# Nanobody substitutions against the CNA-B domain of SdrI

The target is the CNA-B domain of serine-aspartate repeat-containing protein I (SdrI) from Staphylococcus saprophyticus. Its binding site consists of beta strands and neighbouring loops. All structures and binding effects described here are computed by a model that predicts structure, and none is measured in a laboratory.

Target sequence: TYNLGDYVWLDKNKDGIQNDDEKGISGVYVILKDSNNKELQRATTDDTGRYQFNNLQNGTYNVEFVIPNNYTPSPSNTIDNDTIDSDGQKDGDSNVVVAKGTINNADNMTVDTGFYETP

Starting nanobody: QVQLVETGGGLVQPGGSLRLSCTASGFSLRYDIMYWVRQAPGKGLEWLSEIYSNYGLISYADSVKGRFTISRDNAKNTLYLQMNSLQPDDTAVYFCAKDEPGIGVPLGQFAYWGQGTQVTVSS

Computed backbone of the complex, before any changes:
């Protein structure tokens, strides 16, 4: 089995680029679903902004990040852009960012997303 | 060290109400998903409700929706469960629970539990 993560960060300049002086956002609600959109696990980001789902088989997963209060998703998140055209009600109006993560015989600690404080 | 302590259980008549408290120490509950669960005599664990303080997100099992209300007081680091219209089927030990921040878990595999408080609904 393998692990999938990793990071939710504060995008202070709103450019969607993770840089060295950014910090993590703690307490972000993250939901792991399989390719059929069935919920498998839930997590919250720790005090450094990191999260990890363990014990995963090979496959493609949907990782949903619930948008925290007073935050807006960064414009160049690694989300699946196809969900933008789906209807503006991504998964029942909870305002989530969805990223895909693939497990193929190795951990995938590259599923990151950024948010900036809503003006 | 993380501790959860449930209080407020007791004996109540059918139709009555109780308010359970879960006092947390060793962490701030504002950054975690908090759960209420119960276990009736001879039964498995039943998820009842969850609250995620950062979002104000609240959900309930169908069996308690409309009768139970989860809430929290972040200043007192305390989680609450208001239980109204109690029936004999609500008799159980009630627990609050949480996961470890940063680590994902399936529902029902909580990292931390309280010792539970007994609720008995009987005439």
């Amino acid at each position: 089995t393998y692990n999938l993560g990793d990071y939710v960060w504060l995008d202070k300049n709103k450019d969607g680029i993770q840089n060295d002086d950014e910090k993590g956002i703690s307490g972000v609600y993250v939901i792991l679903k399989d390719s059929n959109n069935k919920e498998l696990q839930r997590a919250t980001t720790d005090d450094t902004g990191r999260y990890q789902f363990n014990n995963l088989q090979n496959g493609t997963y949907n990782v949903e990040f619930v948008i925290p209060n007073n935050y807006t998703p960064s414009p160049s998140n690694t989300i699946d852009n196809d969900t933008i055209d789906s209807d503006g009600q991504k998964d029942g109006d909870s305002n989530v960012v969805v990223a895909k993560g693939t497990i193929n015989n190795a951990d995938n600690m590259t599923v990151d997303t950024g948010f900036y404080e809503t003006p | 060290q993380v501790q959860l302590v449930e209080t407020g259980g007791g004996l109540v008549q059918p139709g009555g109400s109780l308010r359970l408290s879960c006092t947390a120490s060793g962490f701030s509950l504002r950054y975690d998903i908090m759960y209420w669960v119960r276990q009736a005599p001879g039964k498995g664990l039943e998820w009842l409700s969850e609250i995620y303080s950062n979002y104000g997100l609240i959900s309930y099992a169908d069996s308690v929706k409309g009768r139970f209300t989860i809430s929290r007081d972040n200043a007192k680091n305390t989680l609450y469960l208001q239980m109204n219209s109690l029936q004999p089927d609500d008799t159980a030990v009630y627990f609050c629970a949480k996961d470890e921040p940063g680590i994902g878990v399936p529902l029902g595999q909580f990292a931390y539990w309280g010792q539970g408080t007994q609720v008995t609904v009987s005439s």

Numbering is sequential along each chain and follows no antibody scheme. Substitutions are always in the nanobody, and each trial is compared with the parent sequence, the best design so far.

## Trial 1: Y55I, G104I, P106Q

In CDR2, Y55 lies against target V28, Y29, V66 and P68 and hydrogen-bonds to the backbone there. In CDR3, G104 makes a backbone hydrogen bond with target Q52, and P106 rests on target Q41. Predicted affinity decreases sharply. The nanobody has no reliable placement, perhaps because isoleucine lacks both tyrosine's hydroxyl and glycine's flexibility.

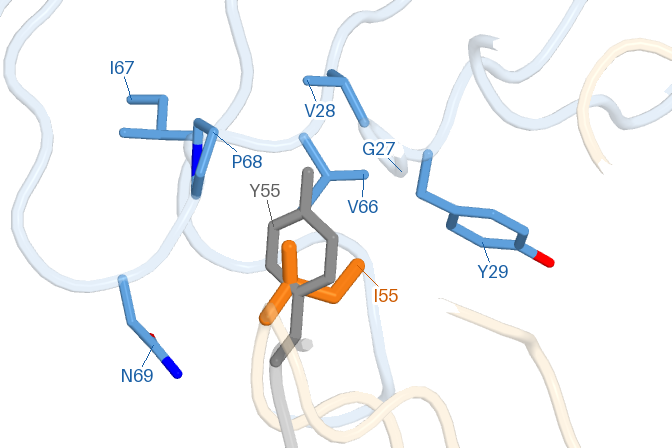
Y55I near target Y29, V66 and P68, with the old side chain gray, the new one orange and target residues blue. Only one of the repeated predictions is pictured each time, with dashes for its possible hydrogen bonds; some don't hold up in repeat predictions, and the text doesn't count them.

## Trial 2: E50Y, G104V, V105E

E50 in CDR2 hydrogen-bonds to target Y29 and forms a salt bridge with target R42, while G104 and V105 pair with the backbone of target Q52 and R42. The variant is a far poorer predicted binder. Its position is uncertain, but losing the salt bridge or straining CDR3 with a branched valine could be responsible.

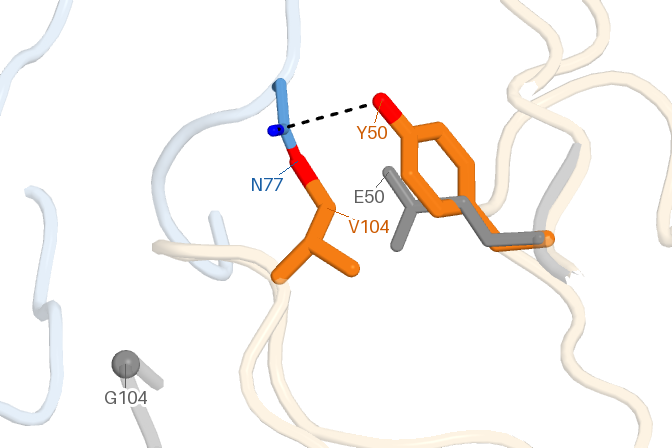
G104V and E50Y with target N77, the old binder overlaid on the new pose.

## Trial 3: Y31L, Y55D, G102Y

Y31 in CDR1 grazes target G27, Y55 covers the patch around target V66, and G102 in CDR3 bonds backbone to backbone with target T44 and Q52. The set is predicted to be very harmful. No dependable complex emerges. Aspartate may suit the largely nonpolar patch poorly, and a ring at 102 may hold the backbones apart.

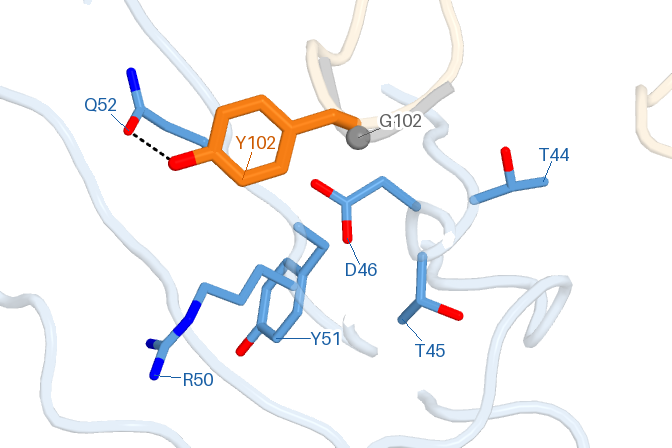
G102Y beside target T44, D46 and Q52.

## Trial 4: Y52V, Y55S, G102H

Y52 in CDR2 contacts target G27 and Y29, Y55 reaches target V66 and P68, and G102 pairs with target T44 and Q52. Predicted affinity decreases. The binding mode is unresolved, plausibly because CDR2 loses aromatic surface while CDR3 gains bulk.

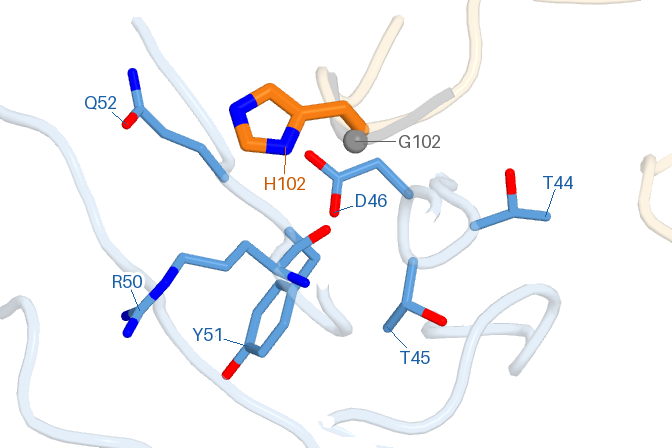
G102H among target T44, R50 and Q52.

## Trial 5: D32H, I33P, V105T

In CDR1, D32 has no stable contact, while I33 touches target Y29 and T44. V105 bonds to the backbone of target R42. This is a better predicted binder and becomes the parent sequence. In a shifted pose, P33 meets target T44, T105 keeps the backbone bond, and E50 settles against target Y29. Proline may stiffen CDR1, and threonine keeps valine's branching while adding polarity, but their effects are not separated.

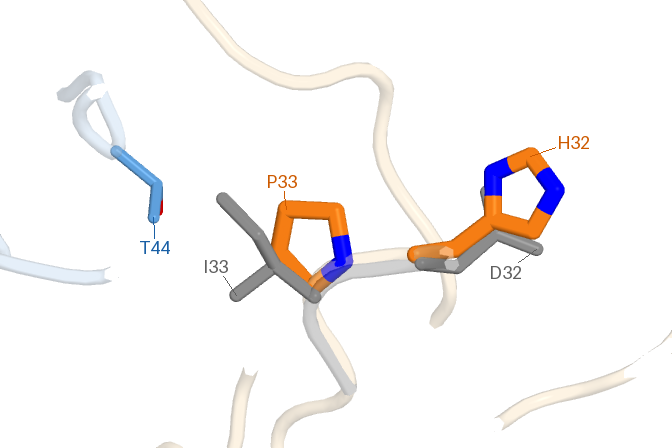
I33P and D32H with target T44, the old binder superimposed on the new pose.

## Trial 6: E100R, L107P, F110Y

Of these CDR3 residues, only L107 has a steady partner, target R42. The substitutions are predicted to be harmless but bring no clear gain, so the parent sequence stays. P107 only brushes target E39 and L40. The pose shifts, bringing nanobody W47 and S59 against target K90 and nanobody L57 against target G92, which may compensate.

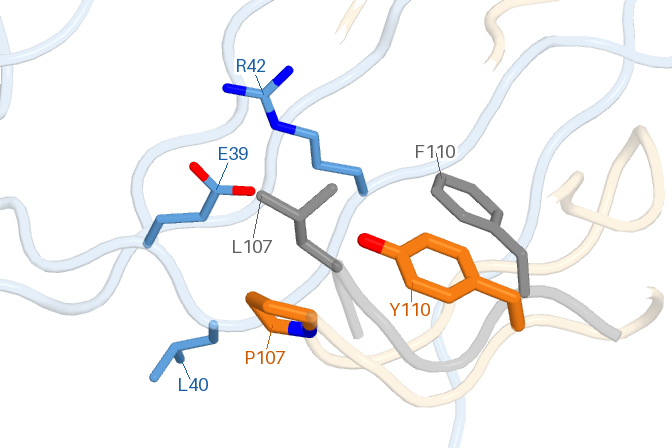
L107P and F110Y with target E39, L40 and R42.

## Trial 7: H32D, T105I, P106I

H32 makes no lasting contact, T105 pairs with target R42, and P106 skims target L40 and Q41. The result is a poorer predicted binder. Its contacts are unreliable, though removing proline may loosen the loop that presents the backbone at 105.

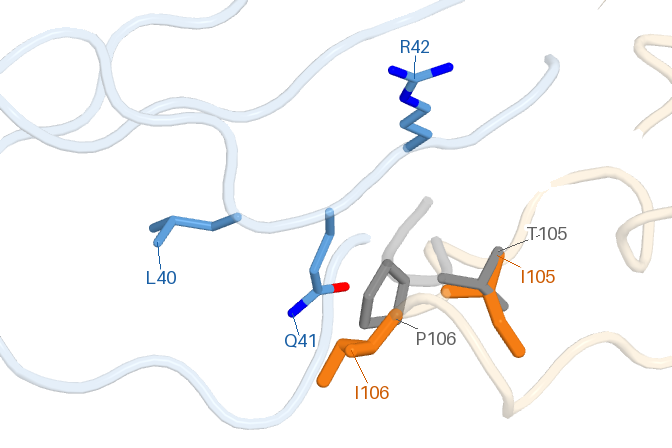
T105I and P106I beside target L40, Q41 and R42.

## Trial 8: I103N, G104D, L107Q

I103 lightly touches target R42, A43, Q52 and N54, G104 bonds with target Q52, and L107 leans on target R42. Predicted affinity decreases greatly, and no trustworthy pose remains. Burying these polar groups may be costly, or CDR3 may need glycine's backbone angles at 104.

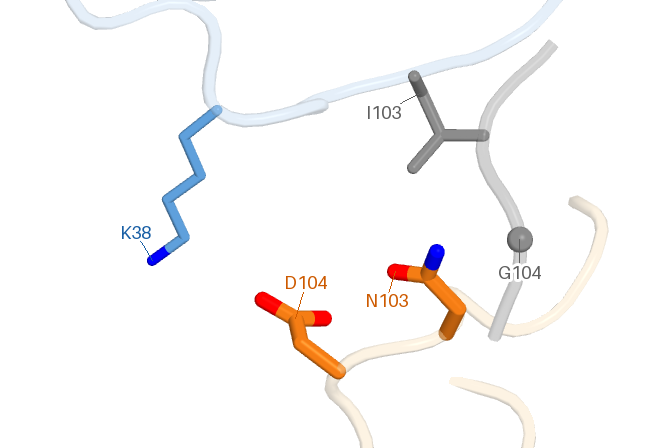
G104D and I103N with target K38, the old binder overlaid on the new pose.

## Trial 9: E50S, G102K, P106F

E50 now contacts target Y29 and hydrogen-bonds to target T44. G102 pairs with target T44 and Q52, and P106 grazes target L40 and Q41. Together the substitutions are predicted to be strongly harmful. The complex is poorly defined, but serine may be too short to replace E50, and the larger residues may crowd CDR3.

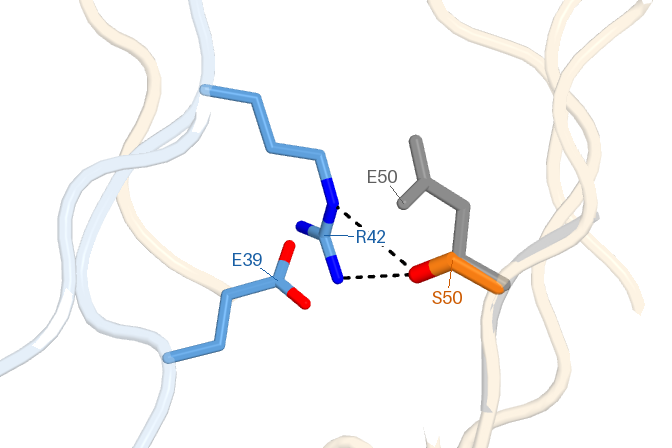
E50S with target E39 and R42, the old binder superimposed on the new pose.

## Trial 10: G102F

Only G102, the backbone partner of target T44 and Q52, changes. This alone gives a far poorer predicted binder with no credible placement. The close approach of the backbones probably leaves no room for a large side chain, which could also explain the earlier losses involving 102.

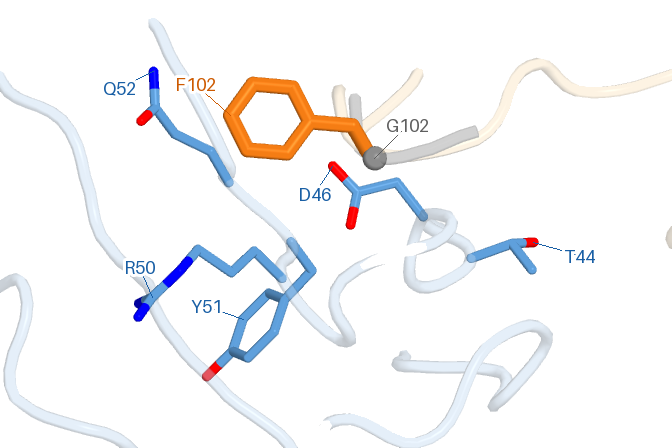
G102F near target T44, Y51 and Q52.

## Trial 11: Y52F, D99N, F110Y

Y52 now lies against target S26, G27 and T44 and hydrogen-bonds to target D47. D99 and F110 in CDR3 lack steady contacts. Predicted affinity increases greatly, and all three substitutions enter the parent sequence. The pose shifts so that F52 covers target G27, Y29 and T44, while N99 and Y110 gain no stable partners. Losing the hydroxyl may let the ring sit better, although indirect effects from 99 or 110 could also contribute.

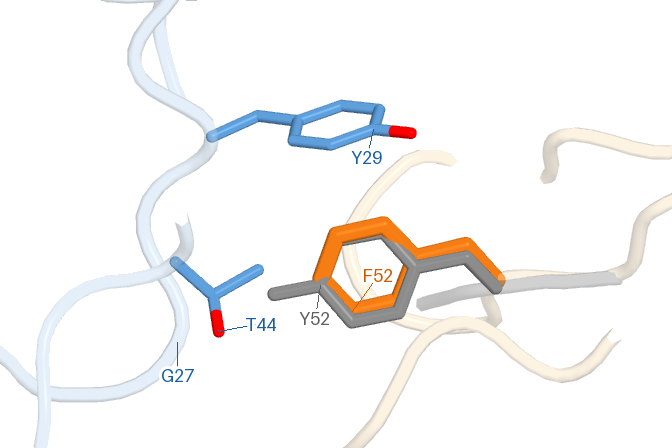
Y52F with target G27, Y29 and T44, the old binder overlaid on the new pose.

## Trial 12: Y35I, G102Y, L107T

Y35 in CDR1 hydrogen-bonds to target Y29, G102 pairs with target T44 and Q52, and L107 touches target E39 and R42. The combination is predicted to be very harmful. No pose is convincing. By analogy with G102F, the ring at 102 may be enough to cause this, and isoleucine cannot supply Y35's hydrogen bond.

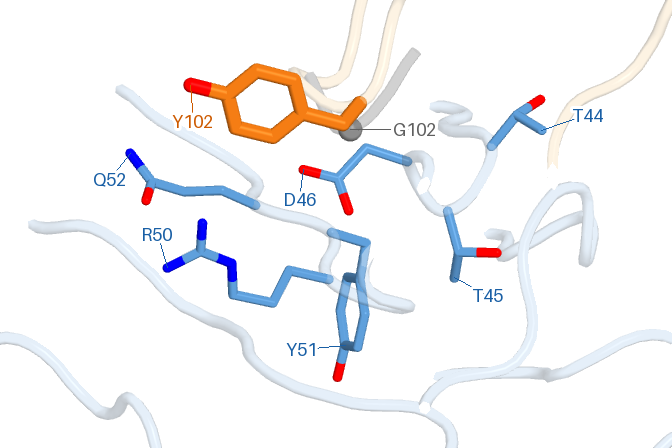
G102Y alongside target T44, T45 and Q52.

## Trial 13: H32D

H32, which has no consistent target contact, reverts to the starting aspartate. Predicted affinity increases slightly, and the reversion is carried forward. D32 has no steady partner either, so contacts do not explain the gain. The result suggests that the benefit in trial 5 comes from I33P, V105T or both.

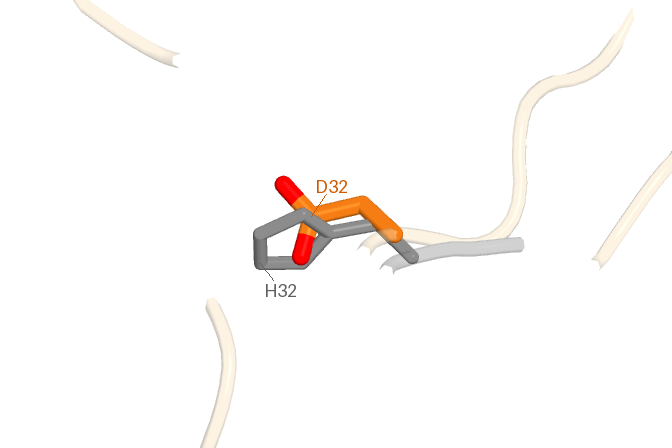
H32D, with no target residue close enough to draw.

## Trial 14: P33I, F52Y, L107Y

P33 and F52 both meet target Y29 and T44, F52 also covers target G27, and L107 rests on target E39. This variant is a poorer predicted binder. I33 keeps the same partners, Y52 bonds to the backbone of target G27 but leaves target Y29, and Y107 gains a backbone bond with target L40. Nanobody Y35, Y55 and L57 gain packing contacts, but Y35 loses its hydrogen bond to target Y29. A less favorable fit around that target tyrosine may outweigh the additions.

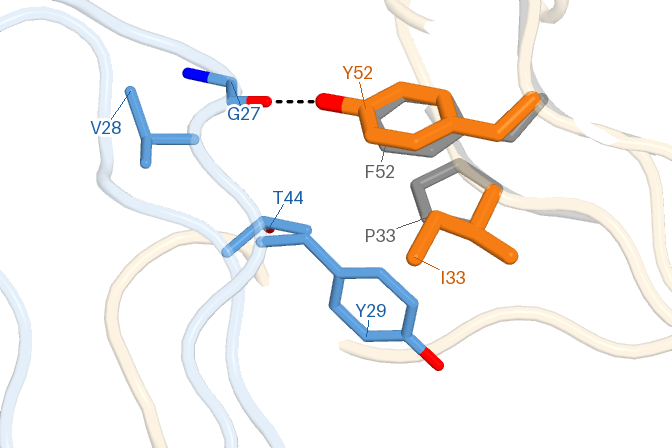
F52Y and P33I near target G27, Y29 and T44.

## Trial 15: E50N, P101Q, L107F

E50 hydrogen-bonds to target Y29, while P101 and L107 in CDR3 lie against target D46 and E39, respectively. Predicted affinity decreases steeply. N50 bonds to target R42 instead, Q101 stays on target D46, and F107 makes only glancing contacts. Nanobody Y35 and N54 lose their bonds to target Y29 and G27, although F52 and Y55 find new contacts. Losing the hydrogen bonds around target Y29 is a plausible cause.

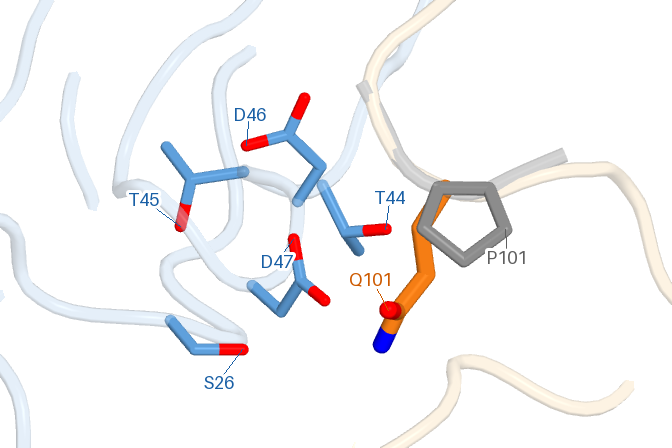
P101Q beside target T44, D46 and D47.

## The final design

The best design comes from trial 13. It carries I33P, Y52F, D99N, V105T and F110Y and is a far better predicted binder than the starting nanobody, with a confidently modelled interface.

Final sequence: QVQLVETGGGLVQPGGSLRLSCTASGFSLRYDPMYWVRQAPGKGLEWLSEIFSNYGLISYADSVKGRFTISRDNAKNTLYLQMNSLQPDDTAVYFCAKNEPGIGTPLGQYAYWGQGTQVTVSS

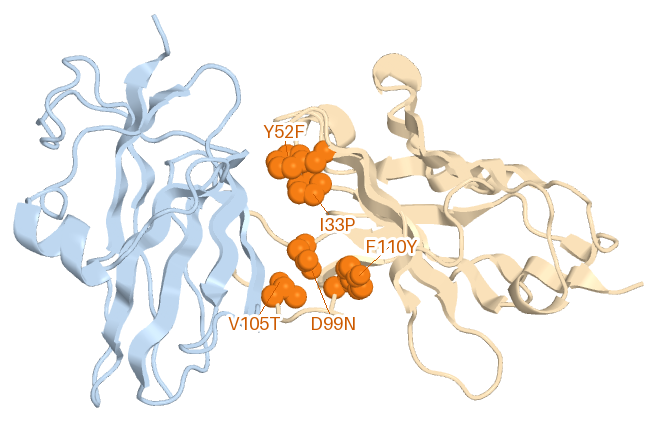
The final complex, with the target pale blue, the binder pale orange and side chains that differ from the start as orange spheres.

## What this target wants from a binder

The predictions favor a CDR3 that pairs backbone to backbone with the target: G102 with target T44 and Q52, G104 with target Q52, and T105 with target R42. Large side chains at 102 are the clearest thing to avoid. Glycine also appears preferable at 104, though it is only replaced alongside other residues. Nonpolar P101, P106 and L107 flank this stretch, against target D46, Q41 and E39.

Around target Y29, the predictions favor compact P33 and aromatic F52 for packing, with Y35 and E50 as hydrogen-bond partners. Nanobody N54 bonds to the backbone of target G27, while Y55 offers both a ring for the patch at target V66 and P68 and hydrogen bonding to the nearby backbone. Every variant replacing Y35, E50 or Y55 is a poorer predicted binder, so these are best kept, although none is tested alone.